# Side-chain swaps in an antibody Fv against a DUF4440 protein

The target, a DUF4440 domain-containing protein from a Gemmatimonadota bacterium: MRTSILLLATLLPVGAAQALAQATDEFVARETAVWQAVKDKQLDAFTAALDTSVVGVYADGIHTRAAEVASVRQANLRSFTLTEFATRRLDPRTTLLTYRAVVAGDAGGQDFSGTYWVASLWRQIGGRWRTVFHTEIKAP

The starting Fv, with VH and VL each numbered sequentially: VH: EVQLVESGGGLVQPGGSLRLSCAASGFDFDFNNMHWVRQAPGKGLEWVAVISGDGSDTAYADSVKGRFTISADTSKNTAYLQMNSLRAEDTAVYYCARDNEYDKSSLGYWGQGTLVTVSS VL: DIQMTQSPSSLSASVGDRVTITCRASQDVITLLAWYQQKPGKAPKLLIYSASRLQSGVPSRFSGSGSGTDFTLTISSLQPEDFATYYCQQGLDSPLTFGQGTKVEIK

Structure prediction before any mutation:
Amino acid sequence: MRTSILLLATLLPVGAAQALAQATDEFVARETAVWQAVKDKQLDAFTAALDTSVVGVYADGIHTRAAEVASVRQANLRSFTLTEFATRRLDPRTTLLTYRAVVAGDAGGQDFSGTYWVASLWRQIGGRWRTVFHTEIKAP
Amino acid sequence: EVQLVESGGGLVQPGGSLRLSCAASGFDFDFNNMHWVRQAPGKGLEWVAVISGDGSDTAYADSVKGRFTISADTSKNTAYLQMNSLRAEDTAVYYCARDNEYDKSSLGYWGQGTLVTVSS
Amino acid sequence: DIQMTQSPSSLSASVGDRVTITCRASQDVITLLAWYQQKPGKAPKLLIYSASRLQSGVPSRFSGSGSGTDFTLTISSLQPEDFATYYCQQGLDSPLTFGQGTKVEIK
Repeated sequence: MRTSILLLATLLPVGAAQALAQATDEFVARETAVWQAVKDKQLDAFTAALDTSVVGVYADGIHTRAAEVASVRQANLRSFTLTEFATRRLDPRTTLLTYRAVVAGDAGGQDFSGTYWVASLWRQIGGRWRTVFHTEIKAP
Repeated sequence: EVQLVESGGGLVQPGGSLRLSCAASGFDFDFNNMHWVRQAPGKGLEWVAVISGDGSDTAYADSVKGRFTISADTSKNTAYLQMNSLRAEDTAVYYCARDNEYDKSSLGYWGQGTLVTVSS
Repeated sequence: DIQMTQSPSSLSASVGDRVTITCRASQDVITLLAWYQQKPGKAPKLLIYSASRLQSGVPSRFSGSGSGTDFTLTISSLQPEDFATYYCQQGLDSPLTFGQGTKVEIK
């Protein structure tokens, strides 16, 4: 029992105390809700988080908002774990968020499971926070 | 120490204008949103407007849109609320408020308010 | 606009009582929910942000819980200085919106 607790603690992602502090950050909450919307197939909630000008950069190219929505519509995200958040305020209305994502899922028969390094920009536009940029780099 | 001091309230007739000021100190104005929130006598809180600290983004409550203009002068660390075409229902104490340090969704610091009375 | 409904509108309690105030959002606001205390003639004071985080300088008898649409402010042992009106506020999107308030009176 005691050894299992210590092993579990040593298996936690780096920065467990940092992850707790990150979990109270507003943009961590907003980003996590976007991933949950994808997992729960709540396409309207996902789409509402995106600004009309959003751009995503992926291994297969640059995606506009319509492409982001189309990708999520095809996705079957079975699980996700987001850790190692860092929040950087670039200006009063722009926040950069970086983190590690461990995901399980597939889209159109293609498995996208793995570990990713992720960046998102949140921007205040007309008093409302929306994602304007997203990118994912799959770890080896 | 964060401090916010409102000024410019007073008695005005319907259709008149007032300009409220919110002098801020104790923080980097460029990185914080400034809000106006009002409270009619005996009533609850109503959000009015927001401006980003650099002045680049604004939003307004529908009840004031087209009549009120929020602005900022970063060199003076001061936010303003220009209120035009005032109506009796605009009678309230007007507070300025700053967002919280790591939570832009909450209002961590408030001034003591300035009373605006719109009466014929 | 996201509507915030508080209950009760008012309550009476004795010093030392546990007090619970609820707030319901008309749509999912995640954890972007704040609680404020306002005493007569004074500005509101932030108590709780992000649904459950205690603002610096606020006594530990105040706590918040909830996510999504249902939220609770709890005062574990009411003190004479806690006689005030309490407001919840959603911070998901502008316009920021407040509950109607809950007046806490001492019996």

The site spanned a target helix bearing E26, A29, R30 and A33, a strand and loop from R89 to R93, and a hairpin from Q124 to R130. All structures and binding outcomes here came from computational prediction, with nothing measured in the lab. Each round was compared with the parent, meaning the best design up to that point.

## The hairpin and the helix

Round 1 was VH D57Y. The aspartate had hydrogen-bonded to the target's Q124 and the backbone of G126 and G127, while lying against Q124 through G126. Set against the parent, the variant's predicted binding was far inferior. The model could not place it reliably. A compact carboxylate probably suited this tight turn in a way a bulky ring could not.

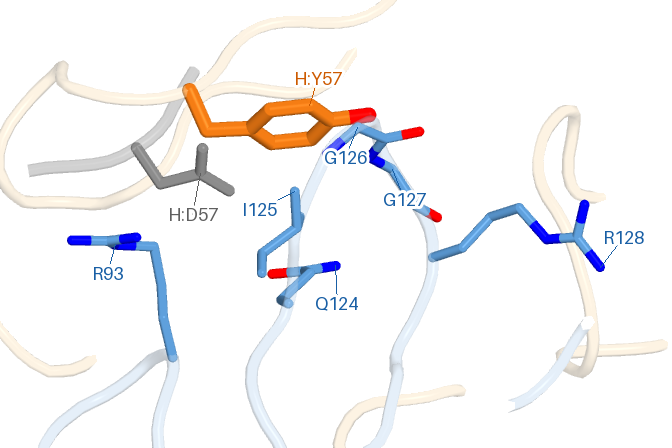
VH D57Y beside target R93 and Q124 through R128, with the old side chain gray, the new one orange and the target's residues blue. Each close-up shows one of several predicted models, with close polar atoms joined by dashes; the text follows the consensus of the predictions, so the two can differ.

Round 2 tried VH D103S, where the aspartate had sat near the target's equally negative E26. The complex was predicted to bind more tightly than the parent. The serine hydrogen-bonded to E26, and VH S105 added a hydrogen bond there too. Replacing charge repulsion with a hydroxyl donor was the likely benefit, and this became the parent.

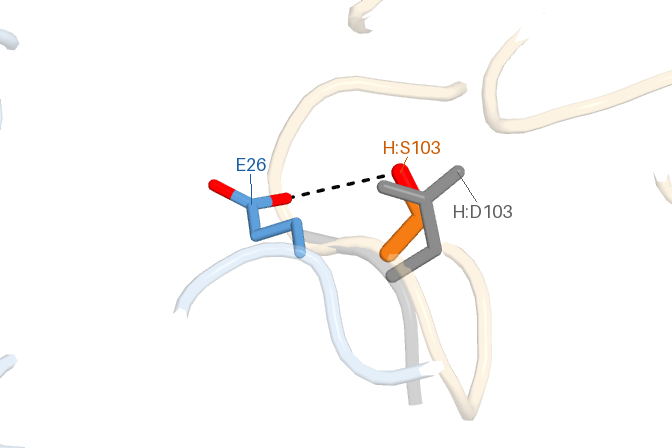
VH D103S with target E26.

Round 3 combined VH N33I and VL D93Y. N33 had hydrogen-bonded to target Q124, while D93 had rested on R128 and formed a salt bridge with R130. The computed consequence was greatly weakened binding. No trustworthy pose emerged. Both swaps removed groups suited to polar partners, but this round could not divide the blame.

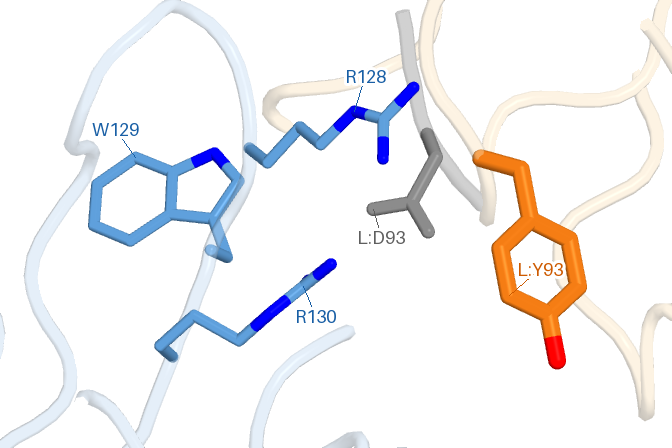
VL D93Y laid onto the parent's pose, with target R128, W129 and R130.

Round 4 paired VH N33Q, at the Q124 contact, with VL L92D, whose backbone had hydrogen-bonded to target R30. Against the parent, modelled binding was inferior. Q33 bonded to Q124 and the P92 backbone, and D92 added a salt bridge with R30. However, VH D57 lost Q124, and VL D93 switched from R130 to R128. The new bonds may have come at the expense of the hairpin fit, though neither swap was isolated.

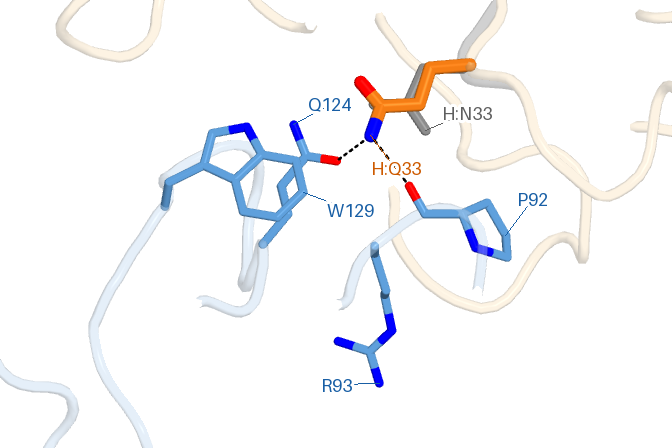
VH N33Q with target P92, R93, Q124 and W129.

Round 5 was VH S105R. The serine had hydrogen-bonded to target E26 through both backbone and side chain. This complex was expected to bind far less tightly than the parent, and its placement was uncertain. Arginine might have complemented E26, but was plausibly too long for the space and too close to target R30.

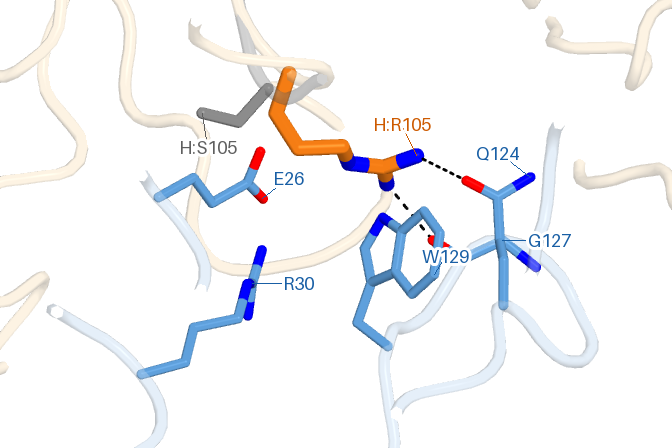
VH S105R with target E26, R30, Q124, G127 and W129.

## Around P92 and the neighboring hairpin

Round 6 made VH F31Y and VH S52F together. In the parent, F31 had leaned on target D91, and S52 had only grazed P92. The predicted result was weakened binding. Both new rings reached P92, and F52 also met R93, but VH D54 lost P92 and VL S94 stopped packing against G127. Crowding was a possible cause, without a clear culprit.

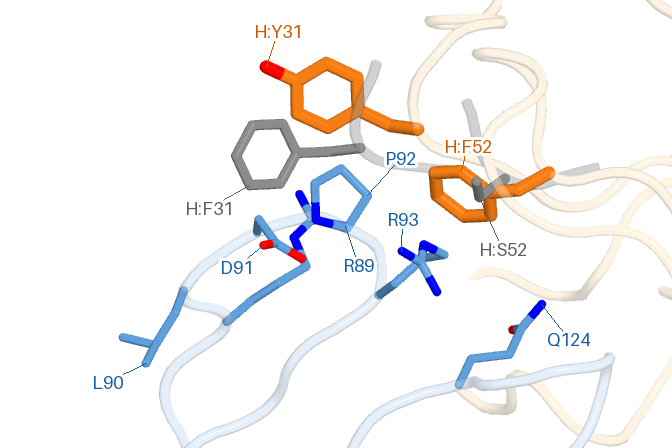
VH F31Y and S52F with target R89 through R93 and Q124.

Round 7 tested VH D54N, where the aspartate had packed against target P92. Compared with the parent, computed binding was far poorer. Asparagine hardly reached P92, VH D57 lost Q124, and VL D93 lost its bridge to R130. Since the two side chains are similar in size, the missing charge near target R93 may have mattered.

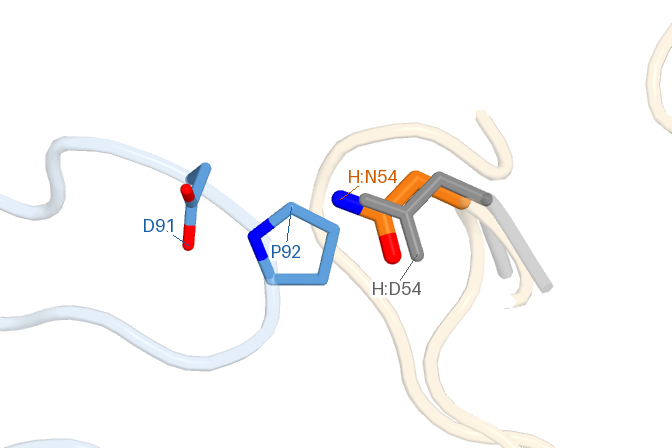
VH D54N with target D91 and P92.

Round 8 removed that same P92-facing side chain with VH D54G. The complex was predicted to bind much less tightly than the parent. The model settled on no dependable arrangement. Glycine, like asparagine, lacked the carboxylate, and it may also have loosened the loop.

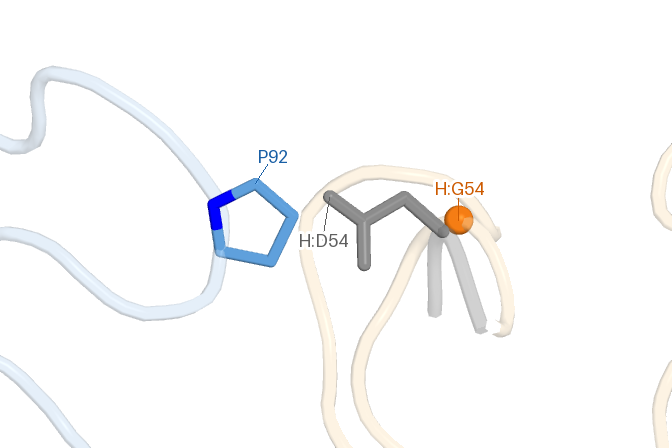
VH D54G laid onto the parent's pose, with target P92.

Round 9 changed the Q124 hydrogen-bond partner alone, with VH N33V. The modelled effect was weakened binding. Valine merely brushed target P92 and Q124, and its side chain could not hydrogen-bond. Taken with the isoleucine and glutamine variants, this suggested a need for both polarity and the right length, although those had carried second swaps.

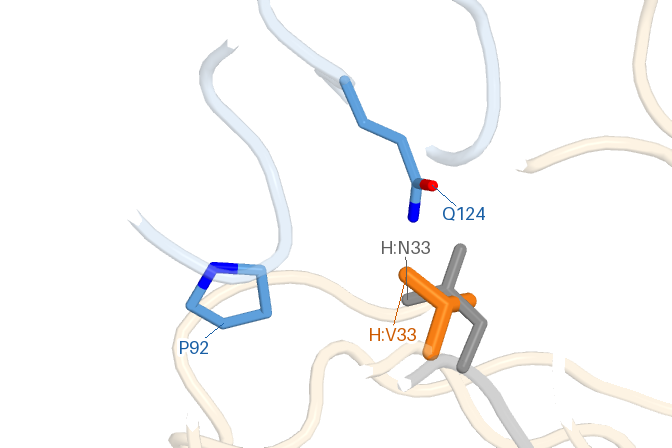
VH N33V with target P92 and Q124.

Round 10 was VL D93H, replacing the aspartate that lay on target R128 and paired with R130. Next to the parent, the variant's predicted binding was far inferior. No reliable pose was found. Histidine, like tyrosine earlier, put a ring without negative charge beside these arginines, so the acid was probably important.

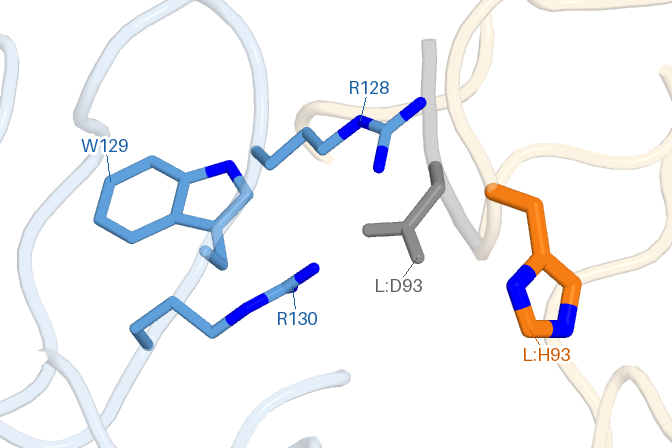
VL D93H laid onto the parent's pose, with target R128, W129 and R130.

## The helix face and the R89 to R93 stretch

Round 11 combined VH S56E and VL I30L. S56 had made only marginal contact with target R93 in the parent, and I30 had covered A29 and A33. The complex was computed to bind more tightly than the parent. E56 packed against R93, and L30 added R30 to the alanine contacts. VH F31 picked up R89 and P92, while VL R53 left T24. An acid near R93 or a better hydrophobic fit on the helix could have explained the gain. Both swaps were carried forward.

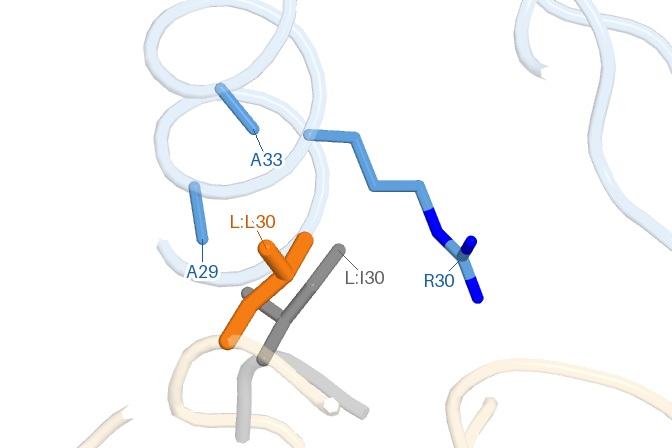
VL I30L with target A29, R30 and A33.

Round 12 tried VL S50W, at a serine that had scarcely touched target E26. The expected consequence was sharply weakened binding. The variant could not be positioned with any certainty. Most likely there was too little room against the helix for an indole.

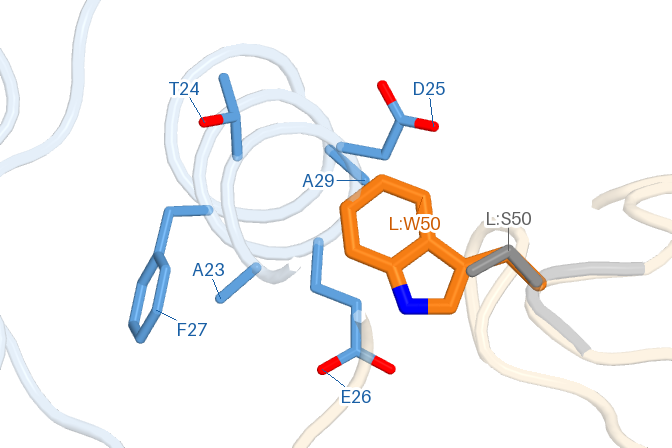
VL S50W laid onto the parent's pose, with target A23 through F27 and A29.

Round 13 was VH F31W. The phenylalanine had packed on target R89 and P92, with a backbone hydrogen bond to R89. Set against the parent, predicted binding was superior. Tryptophan kept those contacts and added D91, while VH Y102 reached A21 and VH K104 reached A23. The broader ring probably covered this strand more fully, and the variant became the parent.

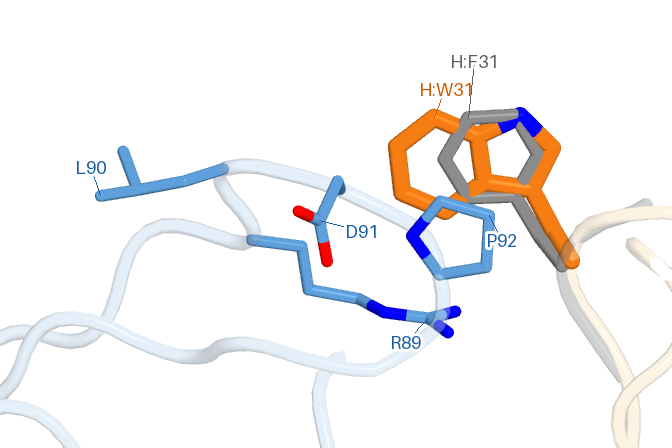
VH F31W with target R89, L90, D91 and P92.

Round 14 tested VL L30Q, where leucine had been lying against target R30 and A33. The complex was modelled as binding less tightly than the parent. Glutamine touched A29 and A33 but left R30, and the packing of VH K104 on A23 and VL S94 on G127 disappeared. A polar amide was probably a poorer match for this alanine patch.

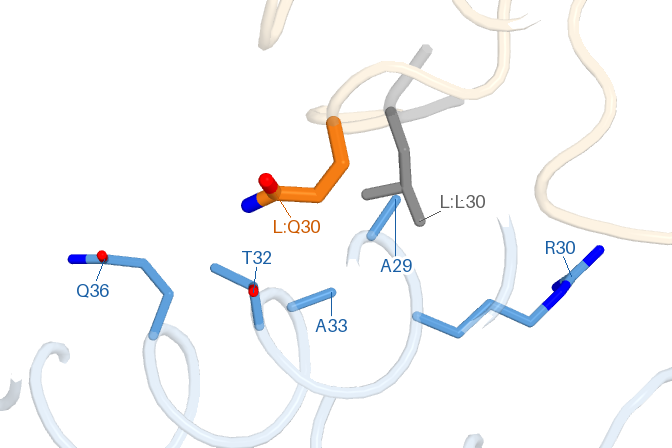
VL L30Q with target A29, R30, T32, A33 and Q36.

Round 15 made VH S52H, at a serine that now rested on target R93. The computed outcome was greatly weakened binding. Histidine packed on P92 and R93 and hydrogen-bonded to the P92 backbone. Meanwhile VH D54 lost P92 and VH E56 lost R93, among other shifts. As with phenylalanine here, the ring seemed to gain its contacts by displacing its neighbors.

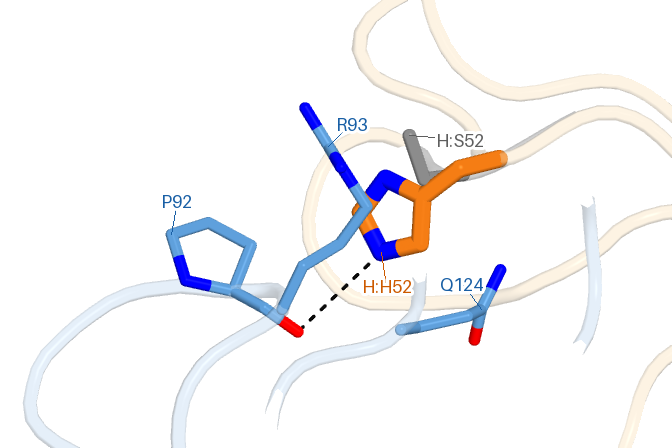
VH S52H with target P92, R93 and Q124.

Round 16 was VH S105T, where the serine's backbone had hydrogen-bonded to target E26. The variant's predicted binding was about level with the parent's. Threonine bonded to E26 through its side chain, suggesting that either small hydroxyl residue fitted. The parent kept its serine.

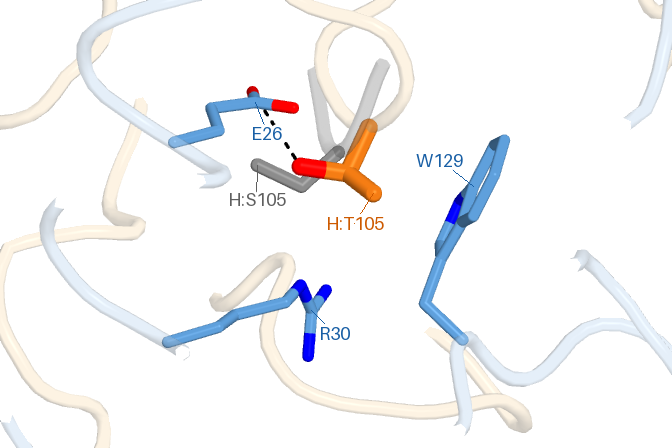
VH S105T with target E26, R30 and W129.

## The interface as a whole

The best design carried VH F31W, S56E and D103S, plus VL I30L. It was predicted to bind far better than the start, with a confidently modelled interface.

Its sequence: VH: EVQLVESGGGLVQPGGSLRLSCAASGFDFDWNNMHWVRQAPGKGLEWVAVISGDGEDTAYADSVKGRFTISADTSKNTAYLQMNSLRAEDTAVYYCARDNEYSKSSLGYWGQGTLVTVSS VL: DIQMTQSPSSLSASVGDRVTITCRASQDVLTLLAWYQQKPGKAPKLLIYSASRLQSGVPSRFSGSGSGTDFTLTISSLQPEDFATYYCQQGLDSPLTFGQGTKVEIK

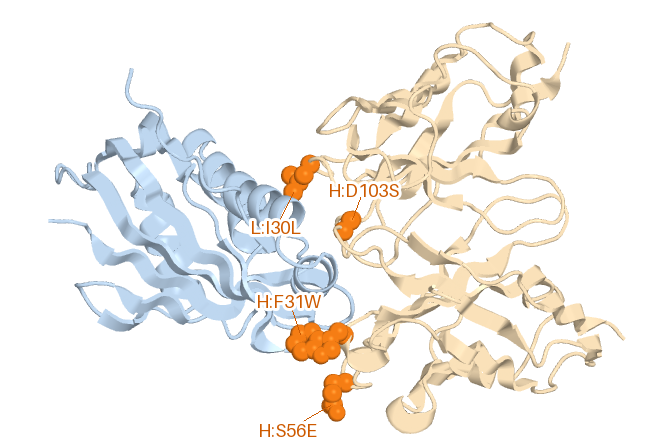
The whole final complex, with the target pale blue, the binder pale orange and side chains that differ from the start as orange spheres.

At the target's hairpin, the predictions favored short polar side chains: VH N33 and D57 for Q124 and the turn, and VL D93 for R128 and R130. Along R89 to R93, they favored a broad aromatic at VH 31, a small residue at VH 52 and an acid at VH 54, which formed a salt bridge with R93 in the final model.

On the helix, they favored small hydroxyl residues at VH 103 and 105 near E26, and a hydrophobic side chain at VL 30. Leucine there and glutamate at VH 56 were supported only as a pair. The backbone of VL G91 and L92 held R30.

The predictions argued against an acid at VH 103, against removing the acids at VH 54, VH 57 or VL 93, and against bulk at VH 52, VH 105 or VL 50. New contacts were a poor guide whenever they came with losses among the neighbors.